Researcher: The target is the universal stress protein of Ligilactobacillus ubinensis: MYKHILIGIDGSKQAKQAFTIGCSLAEALNAKISLLWVINRDRSMDISFGASEDFYREQAQYARENLQPYIKEATDKKLTVSENVLVGNAKNILADTFPKENGIDLIVIGQTGMNNIEKLVVGSHTSYVIRNSACDVLVVK

The starting nanobody, numbered sequentially like the target: EVQLVESGGGLVQAGGSLRLSCVASGIDIDDHSMAWYRQPPGNERDWVATIMLDRTFYADSVKGRFTVSRDNAKNTLYLQMNSLEPEDTATYYCWDDYDEIWGQGTLVTVSS

Predicted complex (target, then binder):
């Protein structure tokens, strides 16, 4: 069924829950996992460029450090897992570039919170991935 | 409804201090990547500071003078601005990178 699962990580509680579910699926399906943390850099909104290249490099290094516990947990479960930290347009990388280049057939991501007046509040990155990904998407509450 | 609401802006003399607040409602921001941006009059929006998990990052122009922090119990992001200069005059915006949501902004004017 699914053979290569992408799990979007960003340090949030929802991303941690997505990781837990994604690992459970990978165990059940004997699938491999790619963990992806995108440091968002939207060049179309970045015209004044207050941030330096060193800033993005430092954020990426910090993200890699924070992925290590996830990698350890996945490898302790004997899953095949890869670590991926990229800088760029987070929506496009999650929905299109990374899945296409790596043969991802399922994307597992968290949603943002729930609104009692509305049935479901979905984050803008999650909404974009649902609308624009060619592969299946599982949104974890 | 998900909202970010900034406050704490105002008129201050050069060398003074202000503390900006950004209160989040409808979402829990305690582990989100959050940032402050500013838009000087007649200019484009510039990055000021980012908090990512427990680490902070600053633009060179504010390093050593500004401190970003958050209070998870109050679901609030702060920007402590010390040693303010006229060049710091801008509308300051709170940004949630995870949800890609802007606040409405709060105006800071630093007079010489």
């Amino acid at each position: 069924m699914y053979k290569h699962i992408l799990i979007g990580i960003d340090g949030s509680k929802q991303a941690k829950q997505a990781f837990t579910i994604g690992c459970s699926l990978a165990e059940a399906l004997n699938a491999k996992i790619s963990l992806l943390w995108v440091i968002n850099r939207d060049r179309s909104m970045d015209i004044s460029f207050g941030a330096s290249e060193d800033f993005y490099r430092e954020q990426a290094q910090y993200a890699r450090e924070n992925l290590q516990p996830y990698i350890k947990e996945a490898t302790d479960k004997k899953l095949t897992v890869s670590e991926n930290v990229l800088v760029g347009n987070a929506k496009n990388i999650l929905a299109d570039t990374f899945p296409k280049e790596n043969g991802i057939d399922l994307i597992v991501i968290g949603q943002t919170g729930m609104n009692n007046i509305e049935k479901l509040v979905v984050g803008s990155h999650t909404s974009y991935v649902i609308r624009n990904s060619a592969c299946d998407v599982l949104v974890v509450k | 409804e998900v909202q970010l609401v900034e406050s704490g802006g105002g008129l201050v003399q050069a060398g003074g201090s202000l503390r900006l607040s950004c209160v989040a409602s409808g979402i829990d921001i305690d582990d989100h990547s959050m940032a402050w941006y500013r838009q000087p009059p007649g200019n484009e929006r510039d990055w000021v500071a980012t908090i990512m998990l427990d680490r902070t990052f600053y633009a060179d122009s504010v390093k050593g003078r500004f401190t970003v922090s958050r209070d998870n119990a109050k679901n609030t992001l702060y920007l402590q601005m010390n040693s303010l200069e006229p060049e710091d005059t801008a509308t300051y915006y709170c940004w949630d990178d995870y949800d890609e949501i802007w606040g409405q902004g709060t105006l800071v004017t630093v007079s010489s």

Modeller: Every structure and outcome here is a model's prediction, untested by experiment.

Researcher: The first round swaps R55S and F57L in the binder's CDR2. R55 rests against target Y62, and F57 against target F55, E58 and Q59. Do they make a better predicted binder?

Modeller: No, a far worse one, with no reliable pose. Both side chains shrink, probably leaving that target helix less covered.

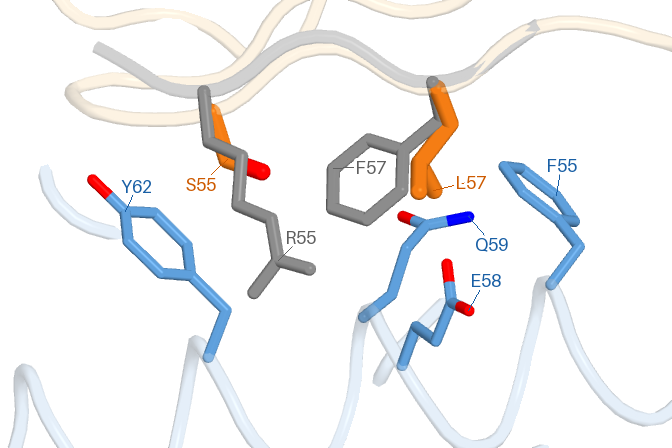
R55S and F57L laid onto the earlier pose by target F55, E58, Q59 and Y62, with old side chains gray, new ones orange and target residues blue. Here and below, any dashes link polar atoms that lie close in one sampled model; the description keeps to bonds found in a majority of the models.

Researcher: Next, R55M with E100S. In CDR3, E100 hydrogen-bonds to target N40 and H125 and salt-bridges to K91. Is this variant predicted to bind worse than the running best?

Modeller: Yes, far worse, and its placement is uncertain. Serine lacks glutamate's reach and charge, though losing the arginine may matter too.

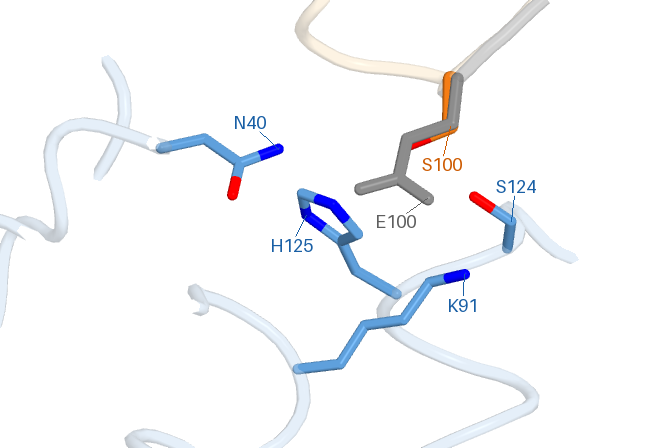
E100S laid onto the earlier pose, near target N40, K91 and H125.

Researcher: Now E100A with L53P. CDR2's L53 lies against target G11, W37, Y62 and N66. Does this outperform the running best in prediction?

Modeller: No, it underperforms badly, without a dependable pose. Alanine cannot make E100's side-chain bonds, and proline may distort CDR2.

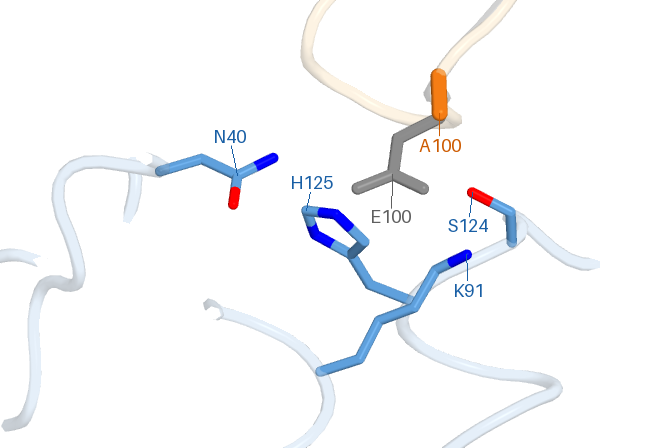
E100A laid onto the earlier pose, near target N40, K91 and H125.

Researcher: Take E100D with D31Q, where CDR1's D31 touches target S12. Can this variant out-bind the running best in the model?

Modeller: No, it falls short, and the pose is unresolved. Aspartate keeps the charge but is shorter, so reach may matter, although D31Q could be responsible.

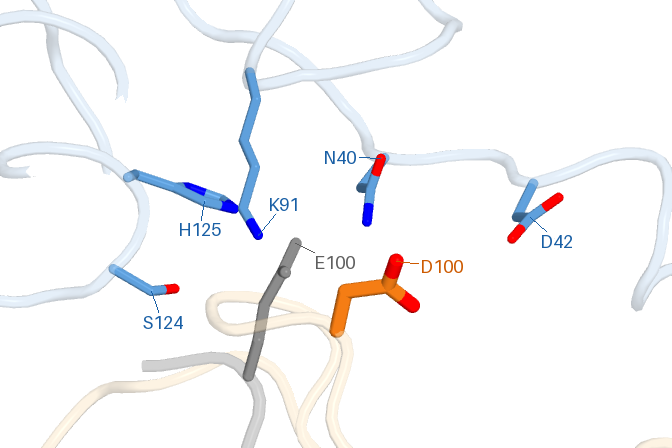
E100D near target N40, K91 and H125.

Researcher: D30 in CDR1 salt-bridges to target K13, and Y98 in CDR3 leans on target D10 and T112. Do D30E and Y98H weaken or strengthen predicted binding?

Modeller: They strengthen it, giving a new running best. E30 keeps the bridge. H98 still touches T112 and hydrogen-bonds to D10 and, through its backbone, target H125. The smaller ring may fit better, but neither swap is isolated.

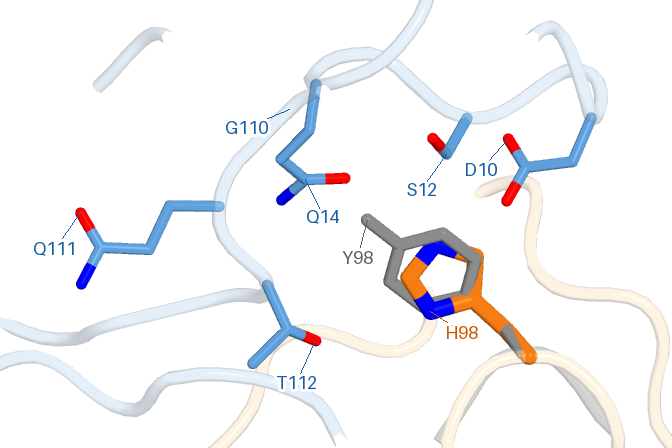
Y98H near target D10, S12 and T112.

Researcher: Binder L53 contacts target G11, Y62 and N66, and D99's backbone bonds to target S124. How do L53G and D99S look for predicted binding?

Modeller: Poor; it deteriorates sharply. G53 only grazes Y62, and S99 only grazes target G123 and S124. Binder D97 gains contact with target N40, but D31, W47 and M52 each lose one. Glycine probably leaves a hydrophobic gap.

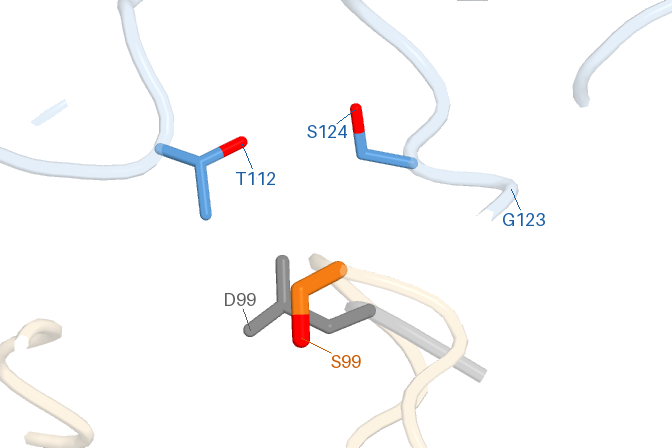
D99S near target T112, G123 and S124.

Researcher: This round combines D31N, S33T, H98I and D99N. Binder D31 touches target S12, S33 brushes Q59, H98 bonds to D10 and H125, and D99 to S124. Is this a better predicted binder?

Modeller: Yes, and it becomes the running best. N31 skims the target's D10 to S12 loop, and T33 still brushes Q59. I98 sits against D10 and keeps the backbone bond to H125, N99 bonds to T112, and binder R55 gains a salt bridge with target E58. Removing two negative charges near the acidic D10 may help, though the credit is shared.

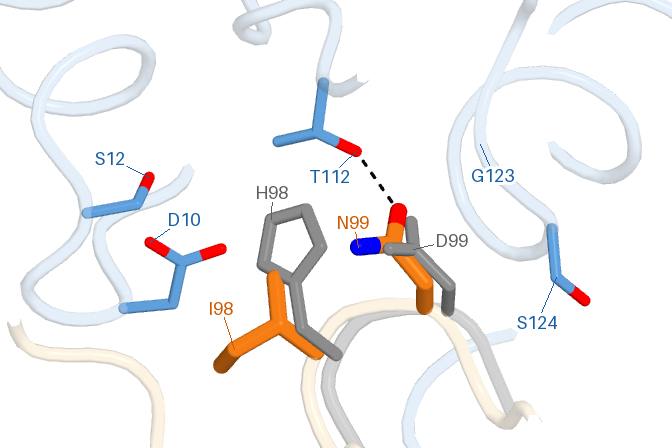
H98I and D99N near target D10, T112 and S124.

Researcher: Next come E30D, T33S, L53Q and D97L. E30 pairs with target K13 and L53 covers G11, Y62 and N66, while T33 skims Q59 and CDR3's D97 skims N40 and H125. Is predicted binding worse?

Modeller: Yes, it is worse, in a different pose. D30 and Q53 have no lasting contacts, S33 grazes target F49 and I117, and L97 meets target S44, M45 and S48. Polar glutamine may suit the old site poorly, while L97 may favor another patch.

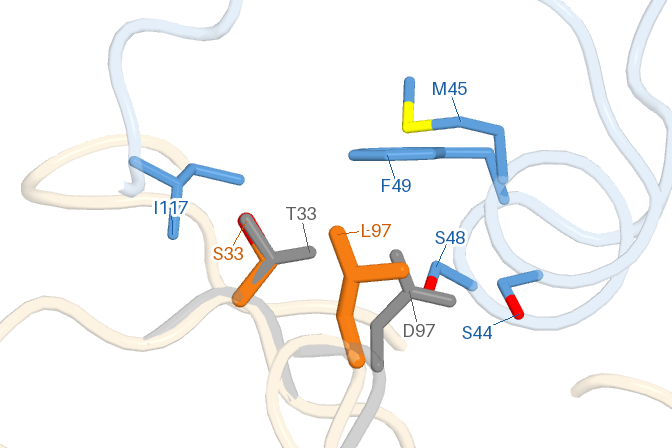
D97L and T33S near target S44, M45, S48, F49 and I117, with the old binder laid onto the new pose.

Researcher: What about F57V and D97E? F57 lies on target F55 and Q59, and D97 hardly reaches N40 and H125. Does this outperform the running best in prediction?

Modeller: No, it underperforms heavily, and no pose is trustworthy. Valine probably cannot replace a broad ring against the target's phenylalanine.

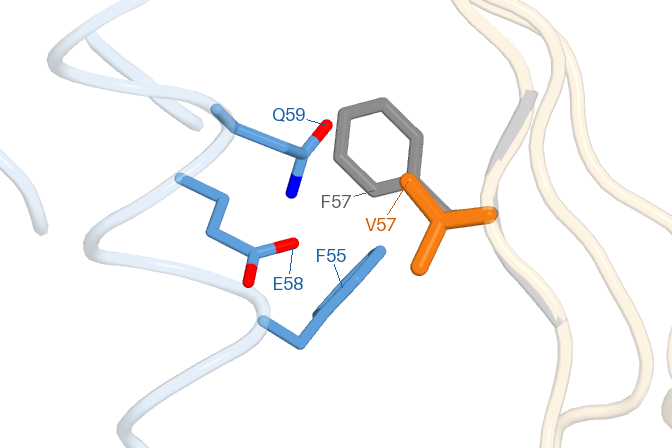
F57V laid onto the earlier pose, near target F55, E58 and Q59.

Researcher: N31D and I98Y restore two starting residues. N31 skims target D10 to S12, and I98 contacts D10 and H125. Can this out-bind the running best in the model?

Modeller: No, it falls short. D31 makes only glancing contacts, and Y98 touches D10 and T112 but lacks the H125 bond. Binder N99 gains a backbone bond to target S124, while E30 packs less against K13. Tyrosine's bulk or the restored charge could be the cost.

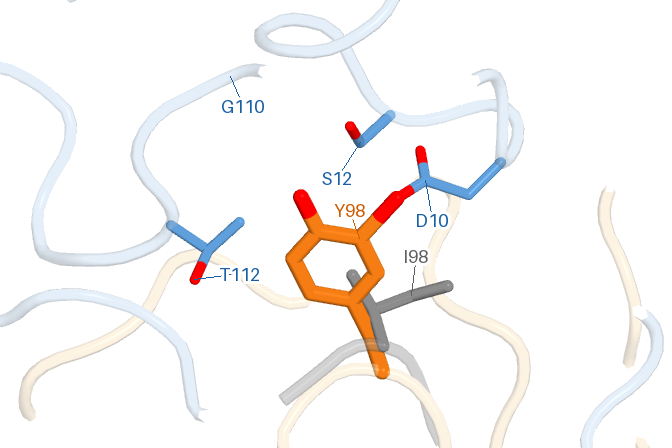
I98Y near target D10, S12 and T112.

Researcher: Now G26S, D28N, F57L and N99D. In CDR1, G26 bonds backbone to backbone with target M114, and D28 salt-bridges to K13. F57 covers target F55 and Q59, and N99 bonds to T112. Does predicted binding weaken or strengthen?

Modeller: It weakens greatly, and the pose shifts. S26 meets target V121, N28 bonds to Q14, L57 touches A51 and F55, and D99 bonds to S124. Both K13 salt bridges vanish, and binder W47 leaves target F55, losses that probably outweigh the new contacts.

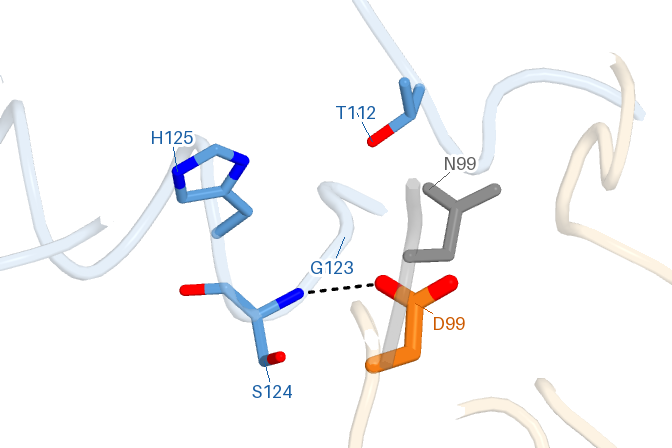
N99D near target T112, S124 and H125.

Researcher: With G26 on target M114 and F57 on target F55 and Q59, how do G26M and F57I look for predicted binding?

Modeller: Poor; it deteriorates a great deal. M26 reaches target N115 and K119, but I57 only brushes target F55 and E58, and binder E30 loses K13. An aliphatic side chain again seems a poor substitute for the ring.

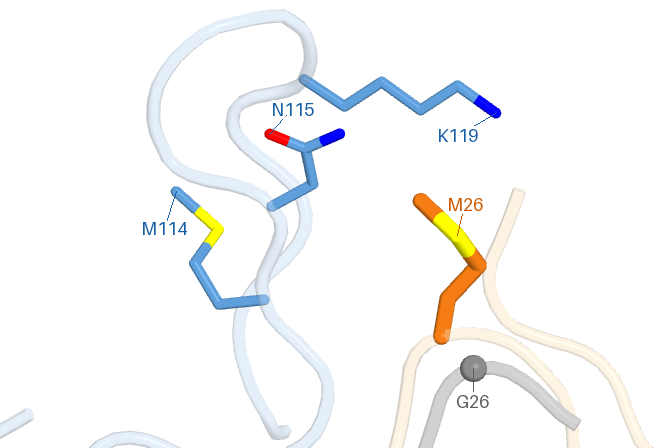
G26M near target M114, N115 and K119.

Researcher: CDR2's M52 nestles among target W37, Q59, Y62 and A63, while D97 skims N40 and H125. Do M52Y and D97T make a better predicted binder?

Modeller: No, a far worse one, docked differently. Y52 lies on target F49 and Q59, and T97 engages S44, M45 and S48. A rigid ring may not fit where flexible methionine does.

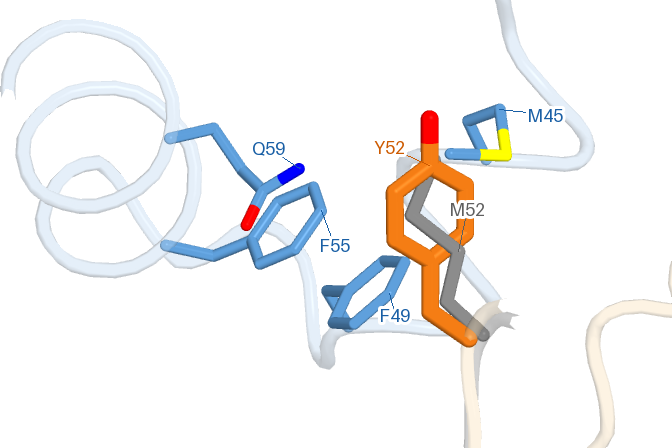
M52Y near target M45, F49, F55 and Q59, with the old binder laid onto the new pose.

Researcher: Consider D28Y, N31Y, M52I and R55K. D28 pairs with target K13, N31 skims D10 to S12, M52 sits by W37 and Y62, and R55 holds E58 and Y62. Is predicted binding worse?

Modeller: Yes, far worse, with no credible pose. Tyrosine cannot keep D28's salt bridge, and branched isoleucine may fit poorly, but the four effects cannot be separated.

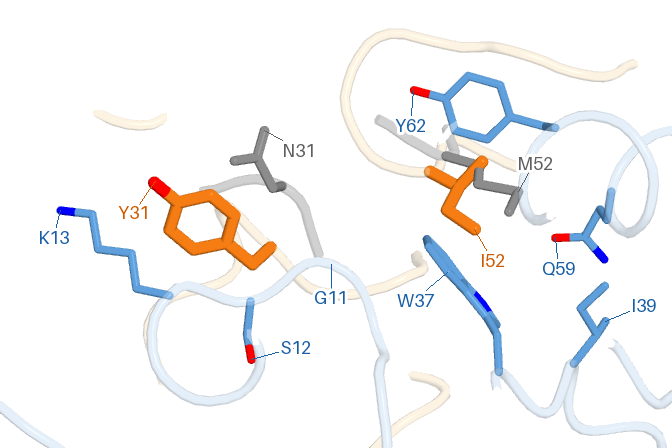
M52I and N31Y near target G11, S12, K13, W37, Q59 and Y62.

Researcher: Then G26L and L53I. G26 has its backbone bond to target M114, and L53 touches G11, Y62 and N66. Does this outperform the running best in prediction?

Modeller: Yes, it outperforms and takes over as the running best. I53 keeps Y62 and N66 and trades G11 for target W37, so its branching may suit that aromatic patch. L26 makes no persistent contact, leaving its contribution unexplained.

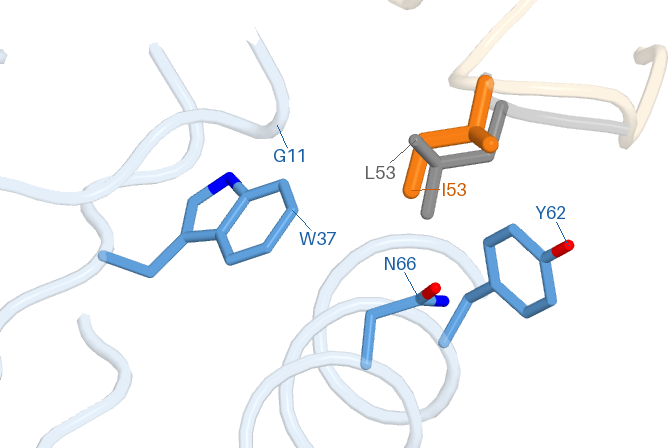
L53I near target G11, W37, Y62 and N66.

Researcher: Next, I27L, N31F, F57E and I101V. CDR1's I27 grazes target T112 and G113, N31 bonds to G11's backbone, and F57 covers target F55, E58 and Q59. CDR3's I101 has no regular partner. Can this out-bind the running best in the model?

Modeller: No, it falls far short, with no settled pose. Phenylalanine cannot make N31's side-chain bond, and E57 would put a negative charge beside target E58.

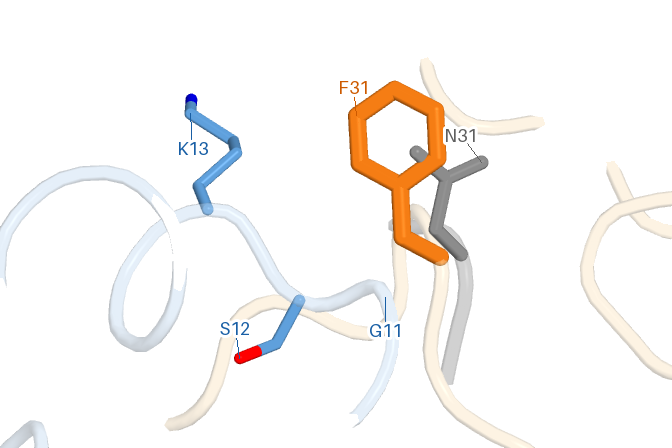
N31F laid onto the earlier pose, near target G11, S12 and K13.

Researcher: Take E30V, T50S, M52F and R55F. E30 touches target K13, CDR2's T50 touches target F55, M52 sits by W37 and Y62, and R55 holds E58 and Y62. Does predicted binding weaken or strengthen?

Modeller: It weakens, and the pose changes. V30 grazes target I117, S50 meets S48 and F49, and F52 lies on target M45, F49, F55 and Q59. The binder's new F55 keeps Y62 but cannot salt-bridge to E58. As with tyrosine, a ring at 52 may encourage redocking.

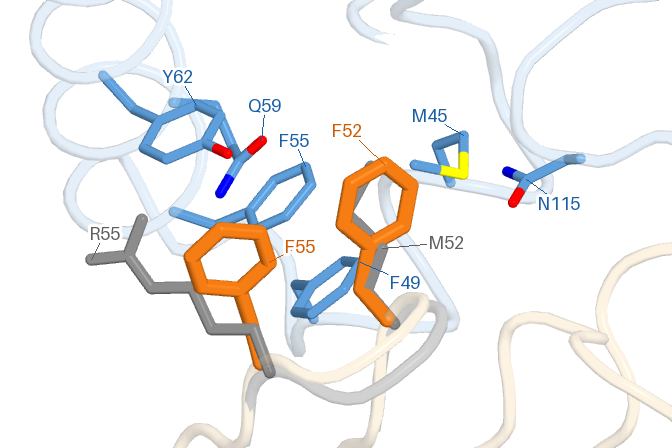
M52F and R55F near target M45, F49, F55, Q59 and Y62, with the old binder laid onto the new pose.

Researcher: Which design is best overall?

Modeller: The one carrying G26L, D30E, D31N, S33T, L53I, Y98I and D99N. It is predicted to bind far better than the start, with a confidently modelled interface: EVQLVESGGGLVQAGGSLRLSCVASLIDIENHTMAWYRQPPGNERDWVATIMIDRTFYADSVKGRFTVSRDNAKNTLYLQMNSLEPEDTATYYCWDDINEIWGQGTLVTVSS

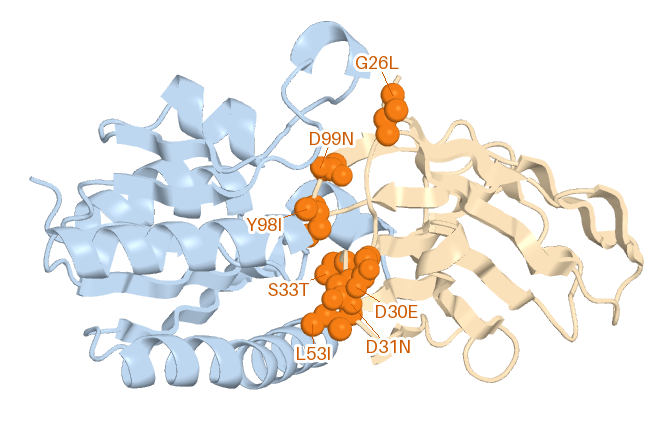
The final complex, with the target pale blue, the binder pale orange and side chains that differ from the start as orange spheres.

Researcher: What does this target want from a binder?

Modeller: The predictions favor hydrophobic coverage of target W37, F55 and Y62. The binder supplies a ring at F57, flexible M52 and branched I53, supported by framework W47, with Y37 and W102 against target M45.

Polar contacts surround that core. Binder D28 and E30 face target K13, R55 pairs with E58, D54 bonds to Y62, and D97 and the longer E100 bond to N40, with E100 also reaching H125. Near target D10, G11 and T112, the predictions favor uncharged N31, I98 and N99.

They disfavor losing the ring at 57, shortening E100, replacing R55, putting rings at 31 or 52, and placing glycine, proline or glutamine at 53. Every swap comes with others, so these preferences are inferences from combinations.